# Substitutions in a helical minibinder against the GTPase Der

A protein surface that mixes charged side chains with exposed backbone and small nonpolar patches poses a problem of balance: a binder must cover the nonpolar groups while finding partners for the polar ones it takes out of water. The site examined here, on an EngA-type G domain of the GTPase Der from Flavobacterium johnsoniae, is such a surface. All structures and effects on binding come from a computational model's assessment of the interface, and none is measured.

Target sequence: NIVAIVGRPNVGKSTLFNRLIQRREAIVDSVSGVTRDRNYGKSEWNGKEFSVIDTGGYVRGSDDVFEGEIRKQVELAIDEADVIIFVVDVEEGITPMDETVAKLLRKVTKPVLLAVNKVDNAMREKDAIEFYNLGLGDYYTFASISGSGTGDLLDALIDAFPEKP

Starting binder, 73 residues: MAIEYLEKAAERLGSKELYEAVQKVKEKLAEGDEEGADRALERLAKIMRRLRREHRREMRELRRDFARMVAAQ

Predicted structure:
Amino acid sequence: NIVAIVGRPNVGKSTLFNRLIQRREAIVDSVSGVTRDRNYGKSEWNGKEFSVIDTGGYVRGSDDVFEGEIRKQVELAIDEADVIIFVVDVEEGITPMDETVAKLLRKVTKPVLLAVNKVDNAMREKDAIEFYNLGLGDYYTFASISGSGTGDLLDALIDAFPEKP
Amino acid sequence: MAIEYLEKAAERLGSKELYEAVQKVKEKLAEGDEEGADRALERLAKIMRRLRREHRREMRELRRDFARMVAAQ
Repeated sequence: NIVAIVGRPNVGKSTLFNRLIQRREAIVDSVSGVTRDRNYGKSEWNGKEFSVIDTGGYVRGSDDVFEGEIRKQVELAIDEADVIIFVVDVEEGITPMDETVAKLLRKVTKPVLLAVNKVDNAMREKDAIEFYNLGLGDYYTFASISGSGTGDLLDALIDAFPEKP
Repeated sequence: MAIEYLEKAAERLGSKELYEAVQKVKEKLAEGDEEGADRALERLAKIMRRLRREHRREMRELRRDFARMVAAQ
């Protein structure tokens, strides 16, 4: 099961990516024999394992390698992932680049989880309501730095993966 | 089109609670009651967070249907 994280630069994609792979870091190190494949990080939630596509080179600490080519980032996610997480930032609201991503994602048949970052209080929970205007329906609020809300996002993620063949 | 989505969600889920919360937001905005609208939006956000958790599959389907409708416009 493969998930991709997409979104414009500086919405917190790298922080979310690193938080997700840290949940399995100790187990991955002992089992994998230190994987060299920097295209994926491994993670686990509630006993279900999944892989996270490293579209931005975050494992090696790189800047987002698709920063100037958001369309290619989304197209890679559509091609390779079973579930797509689209991260946006409640502090900046909806930007033109977010609209570009949303337009591409509205046509996708794979599950898309809209994740609104930096929501760490009731005022920002209210502010997140504007993100229905992306035309992608429901969203999940979280704060990647503190980890608040990541449980609900992860529950939705494992629930969205295809059933095992 | 937040209100449009939320009304469709209330209908799809058969949720009187959500429907009433949406109507309260509309009422407060029409009255110009900024503080009341903020409180109604906070309550609406809490209701939606619960419903998203309880109805993950249905909300995913609604998202897909709504996104398809928006893309066709």

In the starting model, binder helix 1 lies against target Tyr132 and the loop from Gly135 to Asp138. Helix 3 meets target Glu125, Lys126 and Ile129. Helix 4 runs from target Asp155 and Asp159, past the same loop, to Arg106. Each variant is made from, and compared with, the working design, meaning the best design up to that point.

## The binder's amino terminus and the Arg106 edge

The variant p.Tyr5Thr/p.Leu6Lys is a far poorer predicted binder than the starting design and is discarded. Both original helix 1 residues rest against target Tyr132, and Tyr5 also covers Gly137 and Asp138, hydrogen bonding to the backbone of the latter. The variant cannot be placed reliably on the target. Losing an aromatic ring and putting a charge at a nonpolar contact are both plausible causes, but their effects cannot be separated.

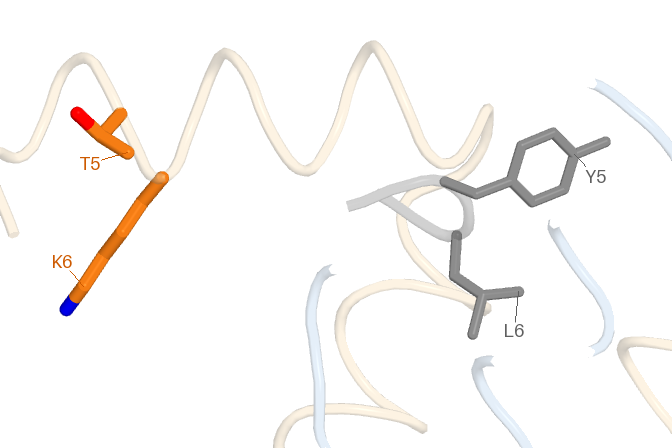
The p.Tyr5Thr/p.Leu6Lys site with the old binder laid onto the new pose, old side chains in gray and new in orange; target residues, blue in other close-ups, are too distant to be drawn. Throughout, dashed lines are the polar contacts of just the one model drawn; the discussion ignores those that don't recur across predictions.

Combining p.Met1Thr/p.Ala67Asp also gives a far poorer predicted binder, so the starting design stays. Binder Met1 only grazes target Asn133, while Ala67 in helix 4 sits against Arg106; the variant has no dependable pose. Aspartate might seem a good partner for arginine, but position 67 also lies near the backbone of the target's Gly135 loop, where a carboxylate could be costly to bury. A contribution from Thr1 is not excluded.

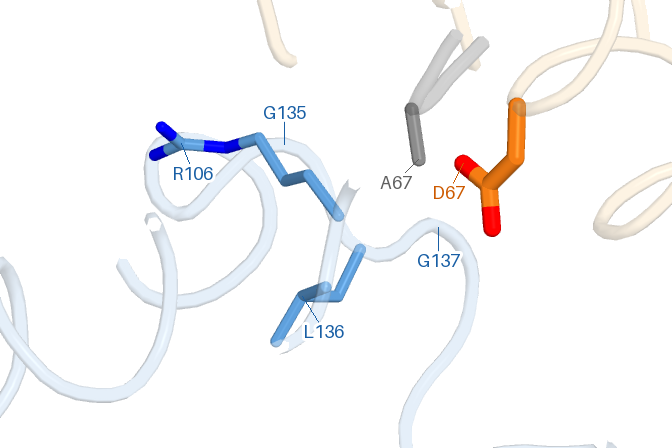
The p.Ala67Asp substitution with target Arg106, Gly135, Leu136 and Gly137.

With p.Glu42Met/p.Ala71Glu, the design is a slightly better predicted binder, and both substitutions are carried forward. In helix 3, Met42 lies against target Lys126 as the glutamate did, and nearby Ala45 gains contact with target Ile129. Near the end of helix 4, Glu71 keeps the alanine's contact with target Arg106 and adds a salt bridge to it. Either the charge pair or the extra nonpolar packing could account for the small gain.

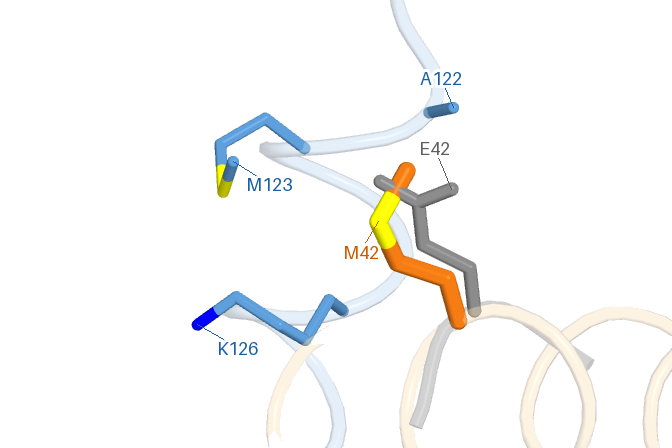
The p.Glu42Met substitution with target Ala122, Met123 and Lys126.

## Around the target's Gly135 to Asp138 loop

The single substitution p.Phe66Trp yields a slightly better predicted binder and joins the working design. At this helix 4 position, both rings lie against target Gly135. Glycine leaves its backbone accessible, so the broader indole may cover it more fully, although no new contact partner appears.

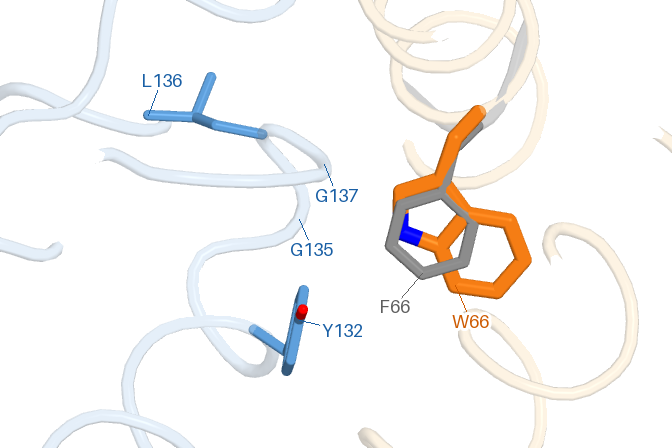
The p.Phe66Trp substitution with target Tyr132 and Gly135 to Gly137.

Predicted binding is essentially unchanged by p.Arg63Trp, which is not kept. Arg63 in helix 4 contacts target Val112, Leu136 and Gly137, and tryptophan exchanges Val112 for Gly135. Binder Arg56 and Arg60 gain packing against target Tyr140 and Pro111, respectively, but helix 1 loses its Gly137 contact and its hydrogen bonds to Asn133 and Asp138. These gains and losses appear to cancel.

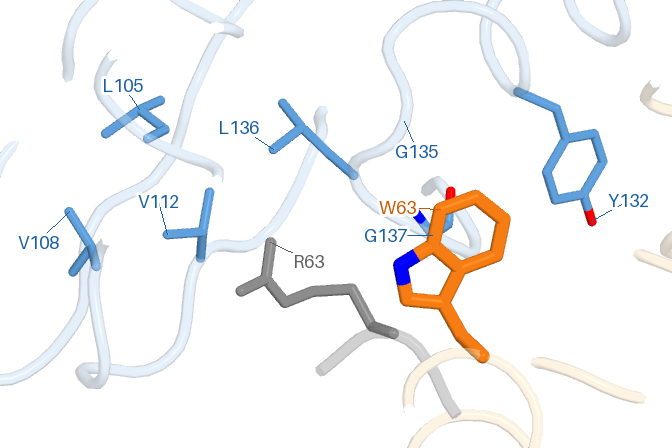
The p.Arg63Trp substitution with target residues including Val112, Gly135, Leu136 and Gly137.

The variant p.Ala2His is neither a better nor a poorer predicted binder, and alanine stays. Ala2 in helix 1 touches target Tyr132 and hydrogen bonds through its backbone to Asn133. Histidine also bonds to Asn133 and extends the packing to Ile129 and Glu130. Other contacts shift in both directions, including loss of the salt bridge from binder Arg53 to target Asp152, so the wider local footprint brings no net benefit.

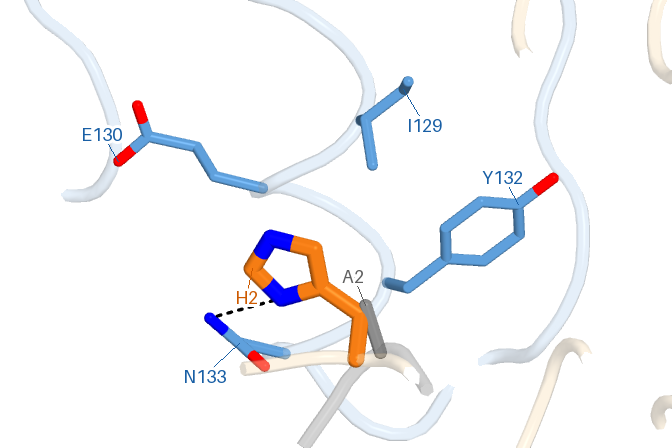
The p.Ala2His substitution with target Ile129, Glu130, Tyr132 and Asn133.

Introducing p.Arg63Thr makes a better predicted binder, which becomes the working design. Threonine gives up the arginine's contacts with target Val112 and Leu136, stays against Gly137 and forms a hydrogen bond to the backbone of Asp138. Binder Arg52 also gains a hydrogen bond to target Tyr132. Since bulky tryptophan makes no difference here, the likely advantage is a short polar side chain that can pair with the loop backbone.

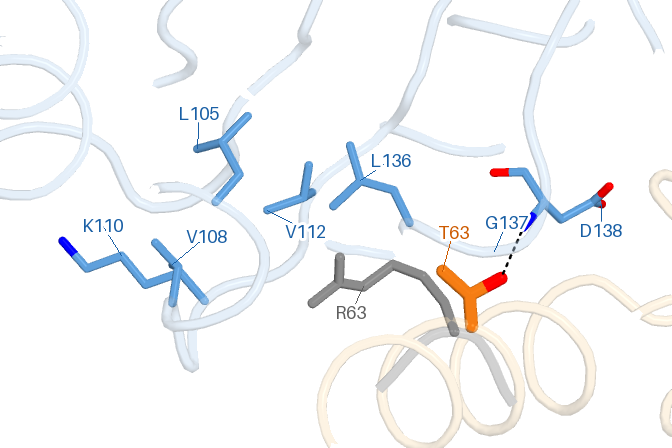
The p.Arg63Thr substitution with target residues including Val112, Leu136, Gly137 and Asp138.

The p.Ala67Ser variant is a comparable predicted binder and is not retained. Serine trades the alanine's contact with target Arg106 for a hydrogen bond to the Gly135 backbone. Binder Arg64 gains a bond to the backbone of target Thr109, while helix 3 loses some packing and gains some. A small polar group is thus tolerated at position 67, but a new hydrogen bond does not guarantee improvement, perhaps because it replaces one made with water.

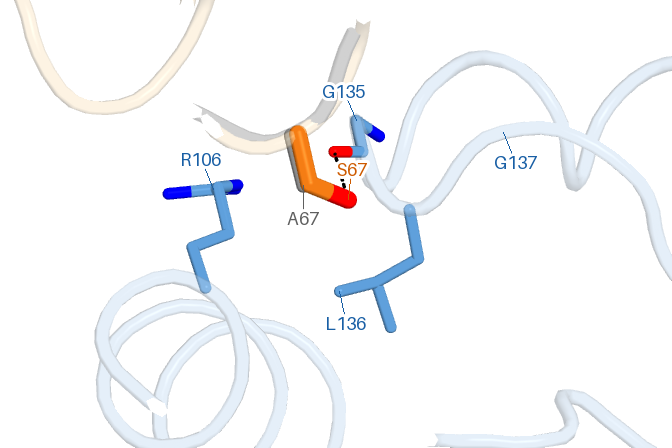
The p.Ala67Ser substitution with target Arg106, Gly135, Leu136 and Gly137.

## Helix 3 and the target's Ala122 to Ile129 face

The pair p.Arg49Tyr/p.Trp66Leu produces a far poorer predicted binder and is dropped. In the working design, Arg49 of helix 3 forms salt bridges with target Glu125 and Asp152, and Trp66 covers Gly135. The variant's modelled position is too uncertain to interpret. Tyrosine cannot supply the positive charge and leucine lacks the flat ring, so either loss, or both, may be responsible.

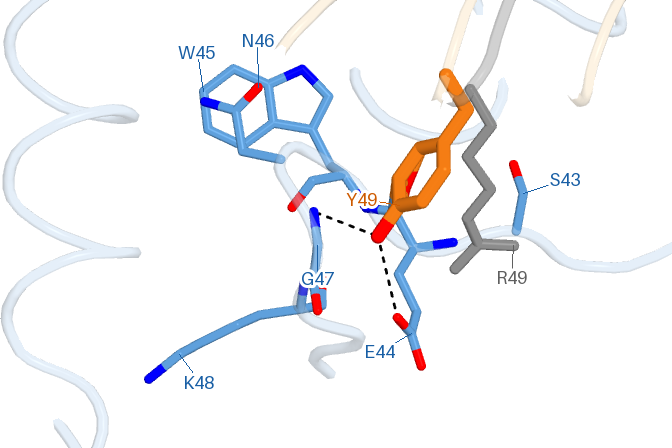
The p.Arg49Tyr substitution, with the old binder laid onto the new pose and target Ser43 to Lys48 drawn.

After p.Leu44Ser, predicted binding stays about the same, and leucine is kept. Leu44 in helix 3 only brushes target Ile129, and serine makes no consistent contact. Binder Met42 and Ala45 pick up contact with Ile129, while other packing, such as binder Leu6 against target Tyr132, is lost. Position 44 appears peripheral to the interface.

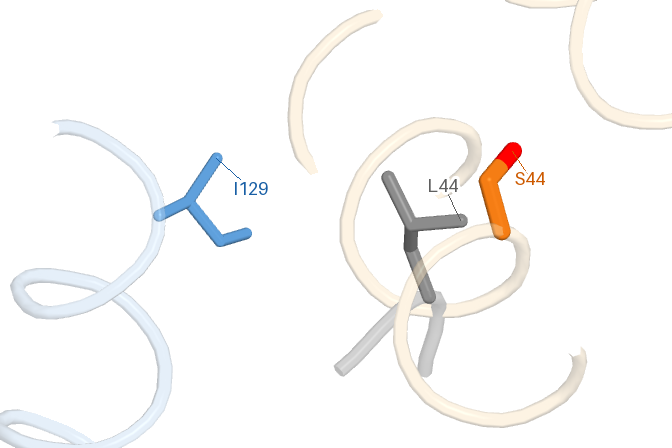
The p.Leu44Ser substitution with target Ile129.

The substitution p.Arg49Lys gives a slightly better predicted binder and is adopted. Where arginine bridges target Glu125 and Asp152, lysine pairs only with Glu125 and also packs against it. Binder Tyr5 gains a hydrogen bond to target Asp138 and Ala45 gains contact with Ile129, but binder Arg52 loses its Asp138 salt bridge and Tyr140 packing. Keeping the positive charge plausibly explains why lysine is tolerated; the contacts do not clearly explain the gain.

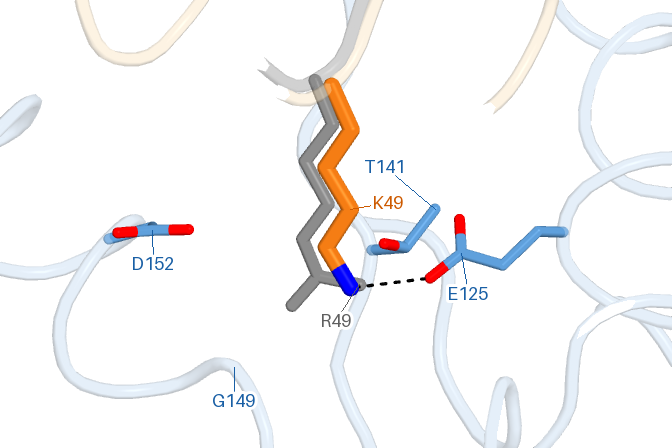
The p.Arg49Lys substitution with target Glu125, Thr141, Gly149 and Asp152.

The variant p.Met42Trp/p.Arg56Lys is a poorer predicted binder, leaving the working design unchanged. Met42 touches target Ala122 and Lys126, whereas tryptophan retains only Ala122. In helix 4, Arg56 lies along target Asp155 and Asp159 and forms a salt bridge with the latter, but the shorter lysine scarcely reaches either. These losses seem to outweigh gains elsewhere, including the restored contacts of binder Arg52, though neither substitution is tested alone.

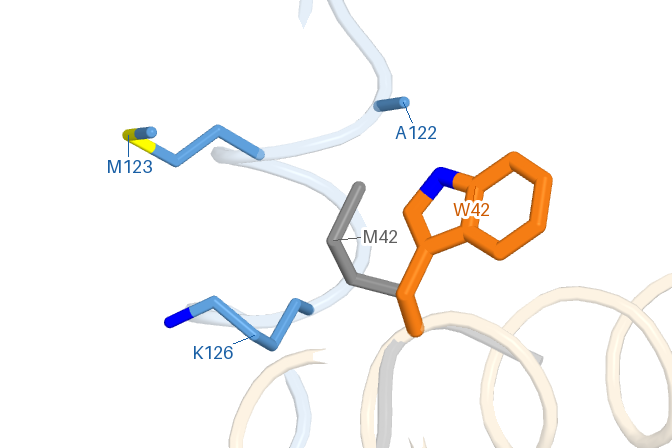
The p.Met42Trp substitution with target Ala122, Met123 and Lys126.

## Helix 4 at target Asp138 and Asp159

With p.Met59Ile, the design is a better predicted binder, and isoleucine is carried forward. Both side chains rest against target Asp138, so the direct contact does not explain the difference. Elsewhere, binder Arg52 regains its salt bridge to Asp138, and Trp66 gains contact with target Gly137. The branched, less flexible isoleucine may help seat helix 4 against the loop.

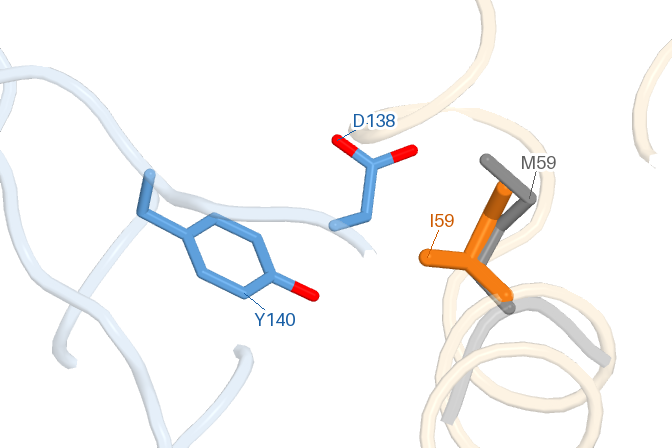
The p.Met59Ile substitution with target Asp138 and Tyr140.

The combination p.Lys49Arg/p.Arg60Leu is a slightly better predicted binder, and both substitutions are kept. The restored Arg49 holds the same packing and salt bridge with target Glu125 as lysine. Leu60 loses the arginine's hydrogen bond to the backbone of target Asp159 but packs against that residue as well as Ala160. Binder Arg57 gains a salt bridge to Asp159 and Arg52 regains contact with Tyr140, while Trp66 leaves Gly135. Leucine may supply nonpolar cover while Arg57 pairs with the charge, but the gain cannot be assigned to either substitution.

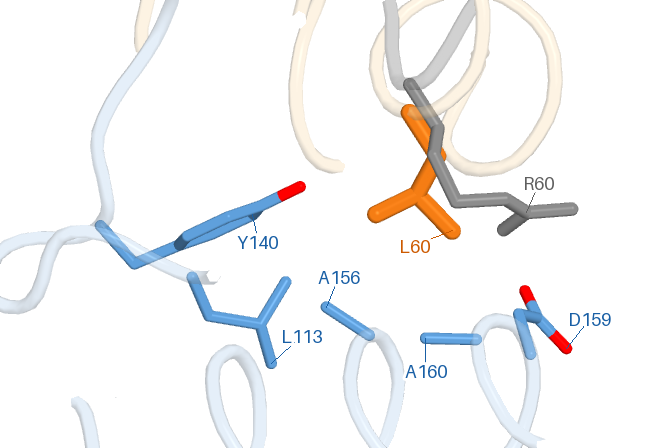
The p.Arg60Leu substitution with target Leu113, Tyr140, Ala156, Asp159 and Ala160.

## The whole interface

This last variant is the best overall and a far better predicted binder than the start, with a confidently modelled interface. Its net changes are p.Glu42Met/p.Met59Ile/p.Arg60Leu/p.Arg63Thr/p.Phe66Trp/p.Ala71Glu.

Final binder: MAIEYLEKAAERLGSKELYEAVQKVKEKLAEGDEEGADRALMRLAKIMRRLRREHRREILELTRDWARMVEAQ

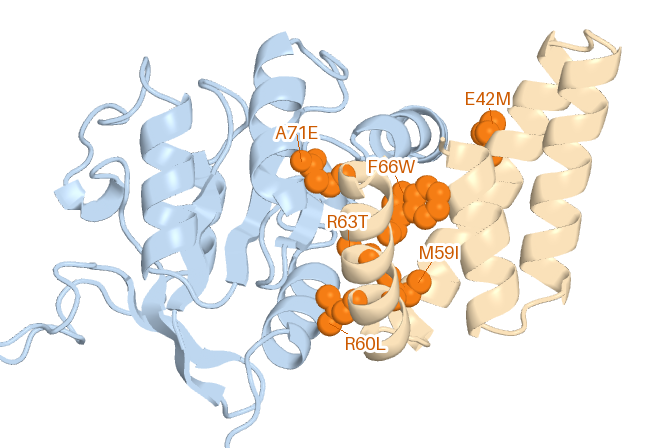
The final complex, with the target in pale blue, the binder in pale orange and side chains that differ from the start as orange spheres.

The predictions favor a close fit to target Tyr132 and the Gly135 to Asp138 loop. The clearest single gains come from branched, nonpolar Ile59 and small, hydrogen-bonding Thr63, with a slight gain from aromatic Trp66. Binder Tyr5, Leu6 and Arg52 complete this central patch.

Around it, the favored designs match the target's charges: arginine or lysine at binder position 49 faces Glu125, arginines at 53, 56 and 57 face Asp152 and Asp159, and acidic residues at 38 and 71 face Lys126 and Arg106. Binder Met42 and Leu60 add nonpolar packing, although they, like Glu71, are supported only by paired substitutions.

Extra bulk at binder position 2 or 63 and serine at 44 or 67 bring no predicted benefit. With the caveat that each comes from a paired change, the features to avoid are polar replacements at 5 and 6, a carboxylate at 67, loss of the charge at 49 together with the ring at 66, and tryptophan at 42 together with a shorter cation at 56.